# Fitting an antibody to a bacterial Trm112 protein

The patch this antibody Fv covered lay near the N-terminus of its target, a bacterial Trm112 family protein. There, a short helix led into a loop that offered hydrophobic side chains, exposed backbone and a lysine flanked by glutamates. All structures and binding outcomes here were computed from modeled complexes, not measured.

Target: MVAQALLDILVCPESKQELRPAEPGLLARLNGRMAAGTLINRGGEQVKESLEEGLVREDGRLLFPVRQNIPIMLIEEAIPLVD

Starting design: VH: EVQLVQSGAEVKKPGSSVKVSCKASGYTFSNYDISWVRQAPGQGLEWMGEILPLSGVIYYAQKFQGRVTITADESTSTAYMELSSLRSEDTAVYYCAREHAILPIESDYWGQGTLVTVSS VL: NFMLTQPHSVSESPGKTVTISCTRSSGSFRPKFLQWYQQRPGSAPTTVIYRATNRPSGVPDRFSGSIDSSSNSASLTISGLKTEDEADYYCQSLDTSVHAYVFGGGTKLTVL

Structure prediction before any mutation:
Amino acid sequence: MVAQALLDILVCPESKQELRPAEPGLLARLNGRMAAGTLINRGGEQVKESLEEGLVREDGRLLFPVRQNIPIMLIEEAIPLVD
Amino acid sequence: EVQLVQSGAEVKKPGSSVKVSCKASGYTFSNYDISWVRQAPGQGLEWMGEILPLSGVIYYAQKFQGRVTITADESTSTAYMELSSLRSEDTAVYYCAREHAILPIESDYWGQGTLVTVSS
Amino acid sequence: NFMLTQPHSVSESPGKTVTISCTRSSGSFRPKFLQWYQQRPGSAPTTVIYRATNRPSGVPDRFSGSIDSSSNSASLTISGLKTEDEADYYCQSLDTSVHAYVFGGGTKLTVL
Repeated sequence: MVAQALLDILVCPESKQELRPAEPGLLARLNGRMAAGTLINRGGEQVKESLEEGLVREDGRLLFPVRQNIPIMLIEEAIPLVD
Repeated sequence: EVQLVQSGAEVKKPGSSVKVSCKASGYTFSNYDISWVRQAPGQGLEWMGEILPLSGVIYYAQKFQGRVTITADESTSTAYMELSSLRSEDTAVYYCAREHAILPIESDYWGQGTLVTVSS
Repeated sequence: NFMLTQPHSVSESPGKTVTISCTRSSGSFRPKFLQWYQQRPGSAPTTVIYRATNRPSGVPDRFSGSIDSSSNSASLTISGLKTEDEADYYCQSLDTSVHAYVFGGGTKLTVL
């Protein structure tokens, strides 16, 4: 779980927007697409690990994966949430 | 040691362009955004725009949209700001400054400034 | 789009306390995007407060920052004034709606 103190200072490297933890329902839907082989990140690569946590950008358009409580703040690894 | 070293002072005629460089050293260039800020003689600070190297996105202040071009060359760790169609009110000191790309903790290093004088 | 308004100048005696205000014209301050800069004559600016209330390493604890939501203003407070504090001071924030940094007009602090 990402510490609140870190959430209070992190921003998107693309837009400087604030971030919030992803809800379980969103993670479940994304993991379904991951399991089906249809979840693609911004870098064009297939996401091959399940998402236990994620940080959603303020506008709701992008999710940054969290792995072992570490946010992956790379734009190429981020997952588009709007087609 | 973190340094931002800017190109030297320039004297320009109205209608010309200027390109100021900002060479970064002592840190991983792509981890920090580079902003450009100018200050006319006796006046305050004015933000011109920035480049976000992790995403490659560039933002410009509305006032300068269409006249300013900000670029970066990661291979040389250098950012550039070019201002075109110069006029006398563009006479100012131009600064580059960095900010951490994902932890907006501070503009913690500034270049030394580049004086650009526009006169006929 | 918003503006940040600062008093043009303030002055106070050594050892005293001064407060420099920064009023936002519309919308609320976001603490994450509120900085204060000090600029001595002939020098580039340096950060004295970031994220509304935090001091960078090397900035004395007599510098402090705050936000007053009721008046929509931020404040830089300098206690125990020293002659070396004489400088121009700027507040800055980010307008996330258009992704543009906004500086206040600056405040000249004179230490008499």

Binder residues are labeled HC for the heavy chain or LC for the light chain, and unlabeled residues belong to the target. Numbering runs sequentially along each chain rather than following an antibody scheme. Each candidate made one change to the working design, meaning the best design so far, and only improvements were carried forward.

## 1. HC Y59R

HC Y59, in CDR-H2, hydrogen-bonded to the backbone of target E14. The HC Y59R variant was predicted to bind the target worse. No reliable pose emerged, but a flexible arginine may have held that backbone less well than a hydroxyl on a rigid ring.

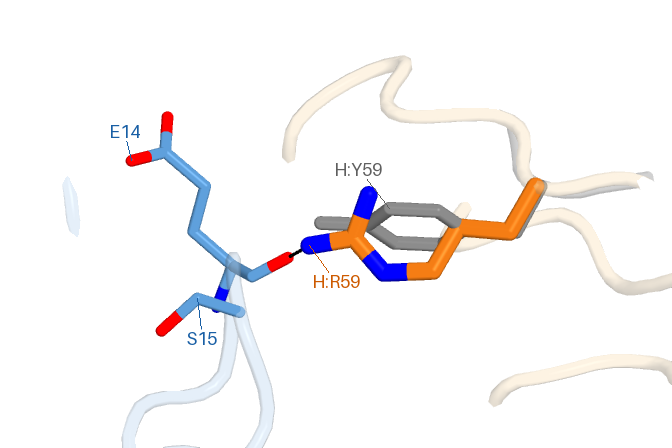
HC Y59R near target E14 and S15, with the old side chain gray, the new one orange and target residues blue. Dashes in these pictures mark polar contacts in a single prediction; the text counts only contacts that most of the models share.

## 2. HC D33E

HC D33, in CDR-H1, formed a salt bridge with target K16. Relative to the working design, HC D33E made the antibody a poorer predicted binder. Its placement was uncertain. Since the charge was unchanged, the extra length probably fitted badly beside the lysine.

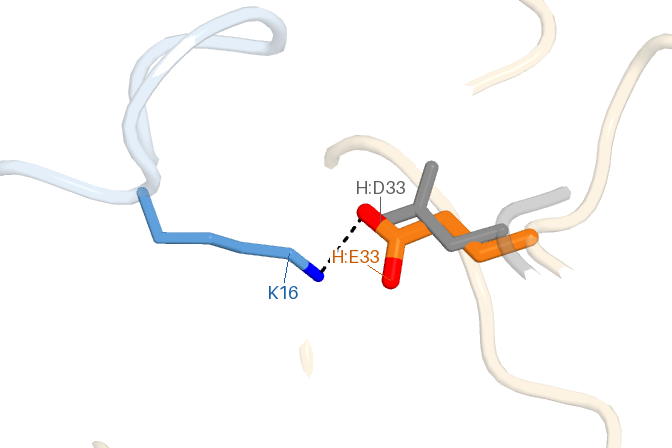
HC D33E beside target K16.

## 3. LC L94H

In CDR-L3, LC L94 rested against K16. The prediction was that LC L94H left complex formation essentially unaffected. Histidine kept the contact and HC E50 gained a salt bridge to K16, but LC H99 let go of S15 and K16. Gain and loss may have canceled out.

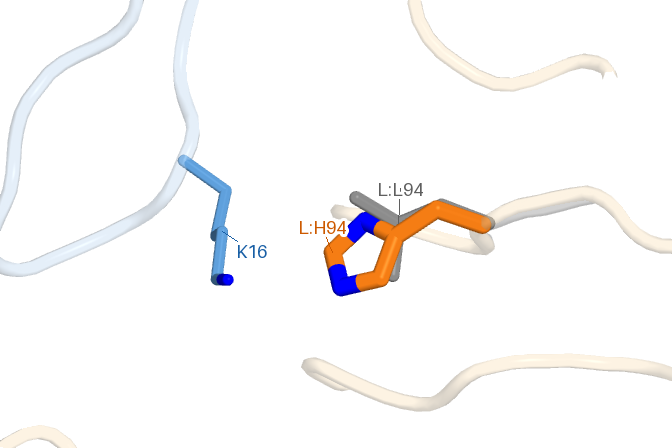
LC L94H next to target K16.

## 4. HC D33L

This candidate replaced HC D33, a salt-bridge partner of K16, with a hydrophobic residue. Predicted binding with HC D33L held about level.

Leucine only grazed K16, which picked up a salt bridge from HC E50 and a hydrogen bond from LC Y101. Meanwhile, HC L52 lost E14, and HC L54 and HC S55 lost P13. The aspartate seemed replaceable, though the loosened CDR-H2 may have offset any benefit.

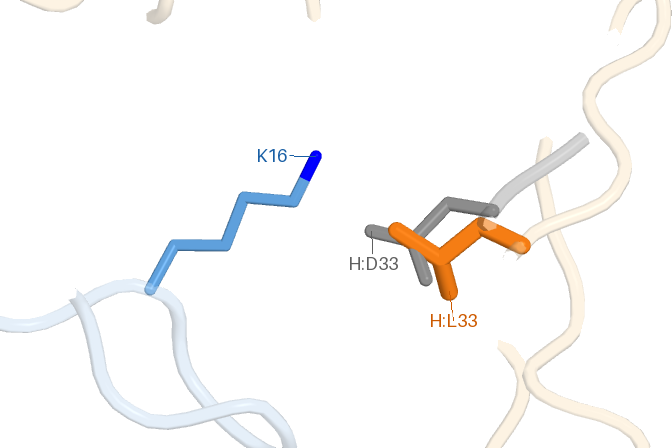
HC D33L with target K16.

## 5. LC F33G

The ring of LC F33, in CDR-L1, lay against target V11. The LC F33G variant was expected to bind the target less well. The complex could not be modeled confidently. Removing the ring presumably left a gap, and glycine may also have made the loop floppier.

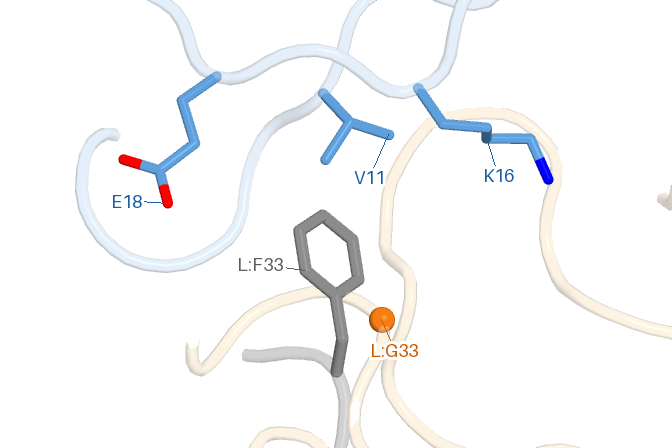
LC F33G near target V11, K16 and E18.

## 6. LC R30T

LC R30, also in CDR-L1, formed salt bridges with both E18 and E58. Compared with the working design, LC R30T gave a weaker predicted binder. There was no dependable pose to inspect, but a short, neutral threonine was unlikely to replace an arginine spanning two carboxylates.

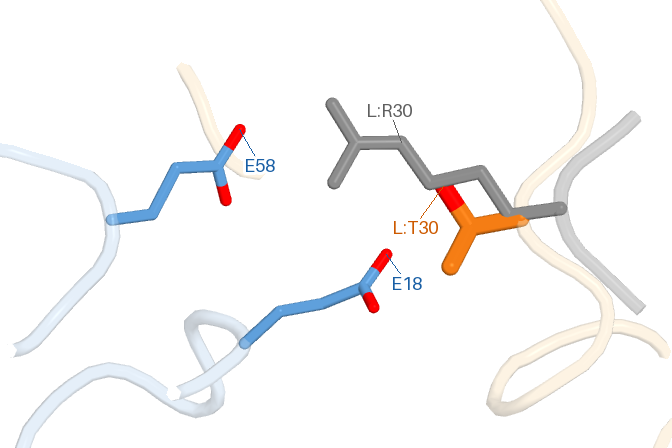
LC R30T with target E18 and E58.

## 7. HC V57T

HC V57, in CDR-H2, only brushed E14. In the model, HC V57T made little difference to complex formation. The similarly sized threonine touched E14 just as lightly, suggesting that added polarity mattered little at this edge of the interface.

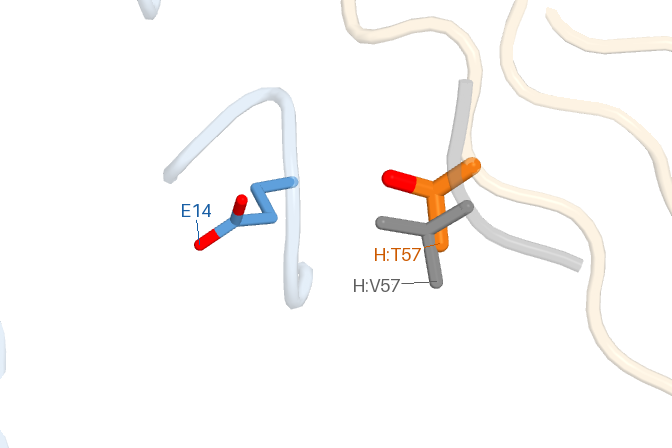
HC V57T beside target E14.

## 8. HC L52M

HC L52, another CDR-H2 residue, sat against E14. Computed binding with HC L52M stayed about the same. Methionine reached both E14 and K16, the HC H100 backbone hydrogen-bonded to K16, and LC F33 met E18, while HC L103 lost L10. The flexible side chain was apparently accommodated, but the added contacts brought no clear benefit.

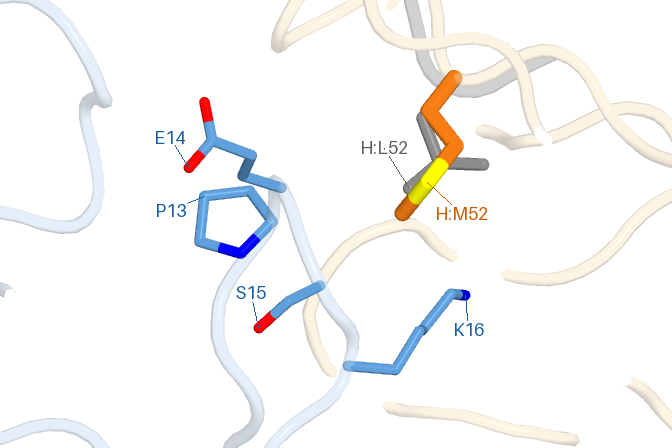
HC L52M alongside target P13 through K16.

## 9. HC L52F

Here an aromatic ring replaced the same leucine against E14. The HC L52F variant was predicted to bind more weakly. Its pose was unresolved. Given that leucine and methionine both fitted, phenylalanine was probably too broad or rigid for the space.

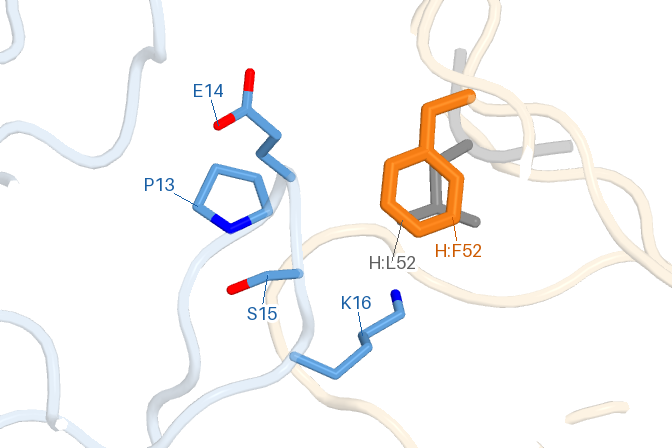
HC L52F alongside target P13 through K16.

## 10. HC D33N

This change swapped HC D33, still paired with K16, for its neutral amide counterpart. Relative to the working design, HC D33N made the antibody a better predicted binder, and it was carried forward.

Like leucine, asparagine scarcely touched K16, and HC E50 and LC Y101 engaged the lysine instead. This time CDR-H2 kept its contacts. A small, neutral, polar residue seemed to allow the new arrangement without the costs of a hydrophobic leucine or a longer, charged glutamate.

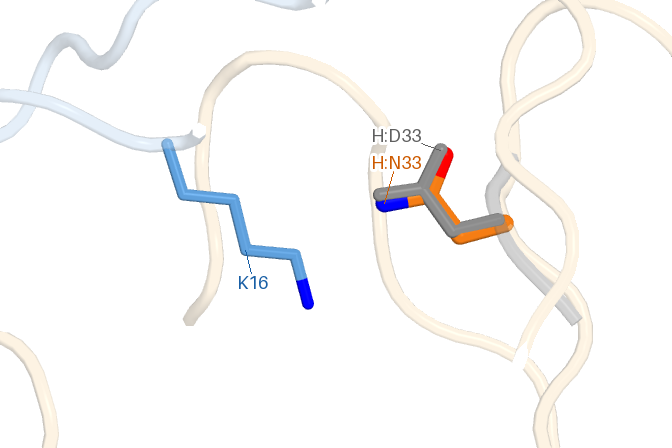
HC D33N next to target K16.

## 11. LC R51T

LC R51, in CDR-L2, leaned on I9 in the target's helix. Modeling suggested that LC R51T disfavored complex formation. No trustworthy pose resulted. Arginine offers a long packing surface as well as a charge, and threonine probably fell short of the isoleucine.

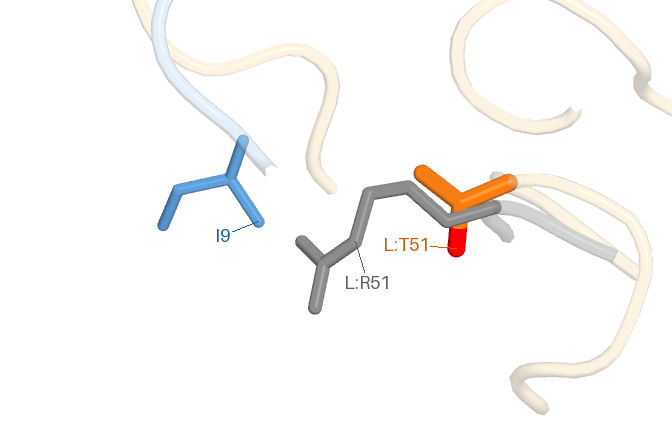
LC R51T beside target I9.

## 12. LC F33E

This candidate put a carboxylate where LC F33 met V11. Predicted binding with LC F33E worsened sharply. The new contacts could not be established, but glutamate likely sacrificed the ring's packing while bringing negative charge near hydrophobic V11 and acidic E18.

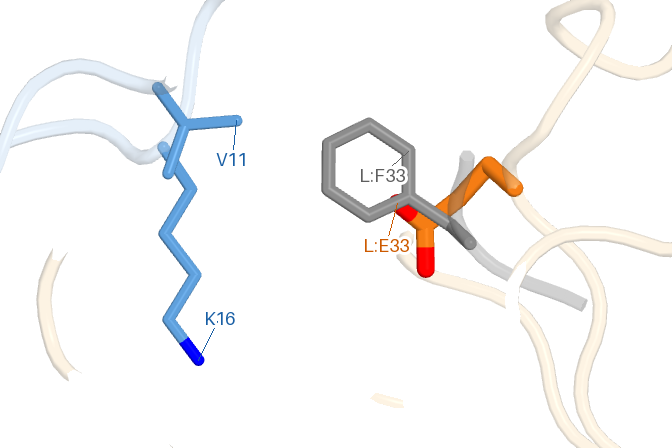
LC F33E near target V11 and K16.

## 13. LC F33Y

This change added a hydroxyl to the LC F33 ring that lay against V11. The LC F33Y variant was predicted to bind the target better and became the working design.

Tyrosine kept the V11 contact, packed against E18 and hydrogen-bonded to the backbone of K16 and E18. LC K32 also reached V11. Unlike glycine or glutamate, tyrosine preserved the ring, which probably held its hydroxyl in place for the exposed backbone.

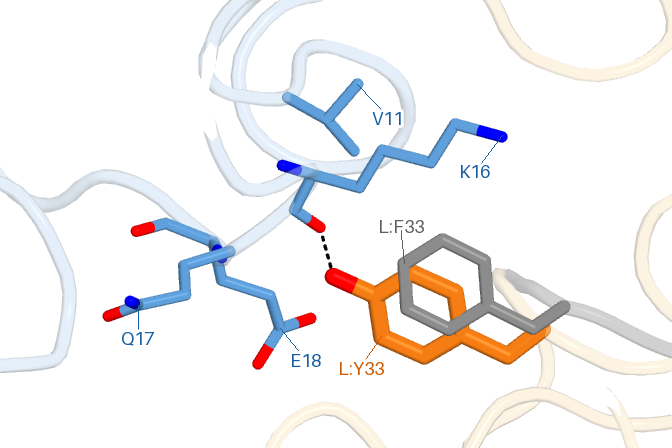
LC F33Y with target V11, K16, Q17 and E18.

## 14. HC E99Y

HC E99, in CDR-H3, made a salt bridge with K16. Against the working design, HC E99Y produced a far poorer predicted binder. The model settled on no convincing pose. Tyrosine removed a countercharge for the lysine, and its bulk may have crowded the site too.

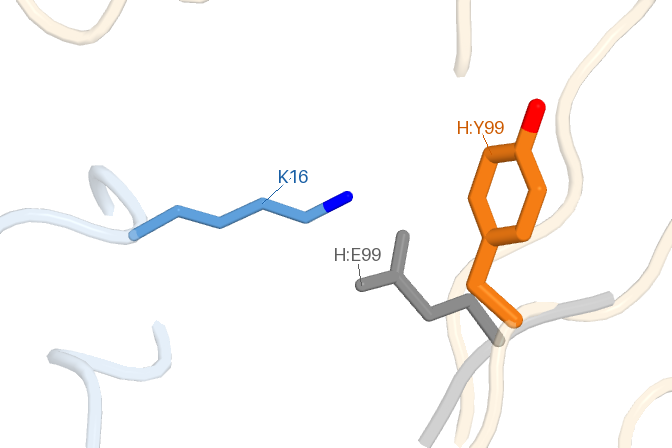
HC E99Y near target K16, with the variant laid onto the earlier design's pose.

## 15. LC R30V

LC R30 now lay against E18 while still bridging E18 and E58. The prediction was that LC R30V strongly disfavored complex formation.

Valine hardly reached E18 and formed neither salt bridge. Farther away, HC L54 and HC S55 lost P13, and LC K32 lost V11. Together with the threonine result, this suggested that the long, positive side chain anchored the wider interface.

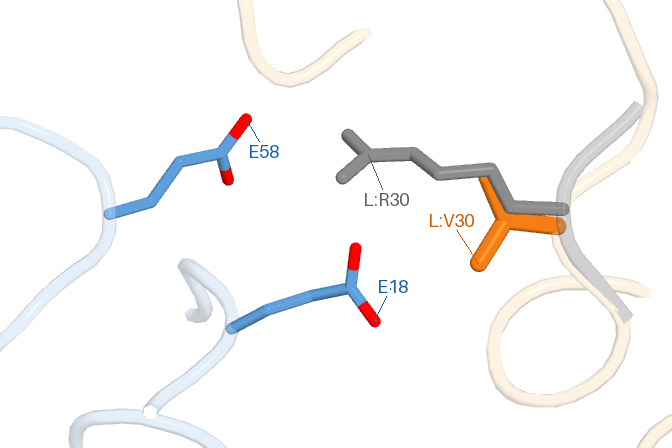
LC R30V with target E18 and E58.

## 16. HC P104N

HC P104, in CDR-H3, rested on V11. Predicted binding with HC P104N improved greatly, and the change joined the working design.

Asparagine packed against I9 and formed a backbone-to-backbone hydrogen bond with it. LC T96 gained a contact with Q17, while LC K32 and LC Y33 lost theirs with V11. Proline has no backbone NH, so the gain may have come from supplying that donor and relaxing the loop, rather than from asparagine specifically.

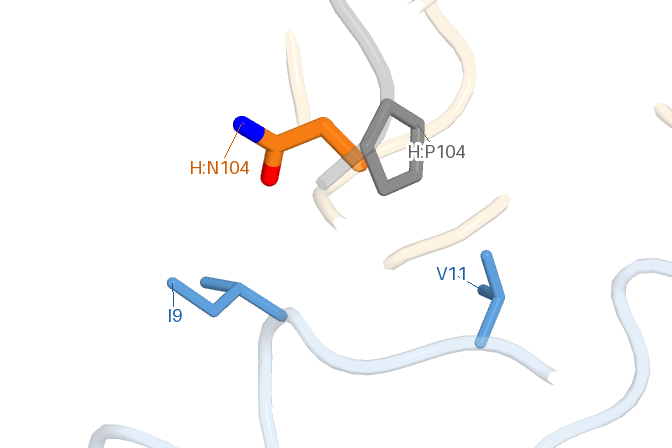
HC P104N between target I9 and V11.

## 17. HC S107T

HC S107, farther along CDR-H3, had no consistent contact with the target. The HC S107T variant was expected to bind worse.

Threonine made no steady contact either, but LC K32 traded its hydrogen bonds to the L7 and L10 backbone for one to the D8 backbone and lost its packing against I9. The effect was presumably indirect, and the contacts did not reveal how it spread.

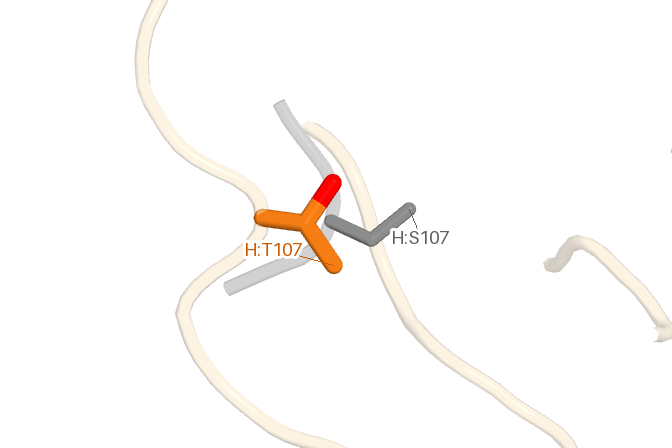
HC S107T, with no target residue close enough to draw.

## What the target wants from a binder

The best design overall was candidate 16, combining HC D33N/P104N with LC F33Y. It had a confidently modeled interface and was predicted to bind far better than the starting design.

Final design: VH: EVQLVQSGAEVKKPGSSVKVSCKASGYTFSNYNISWVRQAPGQGLEWMGEILPLSGVIYYAQKFQGRVTITADESTSTAYMELSSLRSEDTAVYYCAREHAILNIESDYWGQGTLVTVSS VL: NFMLTQPHSVSESPGKTVTISCTRSSGSFRPKYLQWYQQRPGSAPTTVIYRATNRPSGVPDRFSGSIDSSSNSASLTISGLKTEDEADYYCQSLDTSVHAYVFGGGTKLTVL

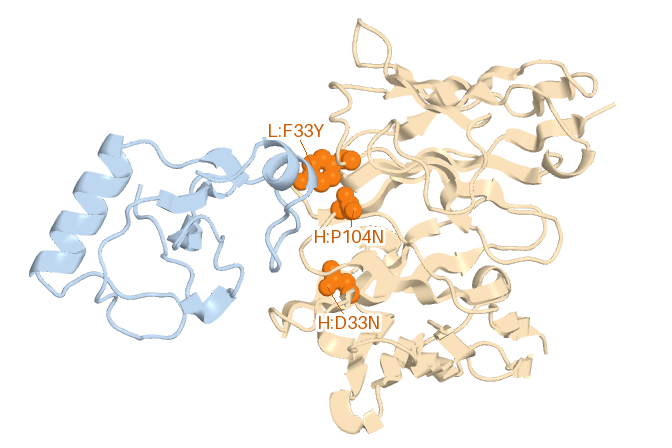
The final complex, with the target pale blue, the binder pale orange and side chains that differ from the start as orange spheres.

The predictions favored well-placed countercharges. Target E18 and E58 called for a long, positive side chain at LC position 30, with LC K32 also pairing with E18. Target K16 was best served by acidic HC E50 and HC E99 plus a hydrogen bond from LC Y101, with a small, neutral amide nearby at HC position 33.

They also favored hydrogen bonds to the target's backbone, from the tyrosines HC Y59 and LC Y33 and from the main chain of HC I102 and HC N104. Packing completed the fit, with HC I102 against P13 and M73, HC L103 and the long LC R51 against I9, and leucine or methionine at HC position 52 against E14.

The predictions argued against shortening either light-chain arginine, removing the ring at LC position 33 or HC position 59, putting a bulky aromatic at HC position 52 or 99, and lengthening the acid at HC position 33. Even an extra methyl group on HC S107, away from direct contact, carried a predicted cost.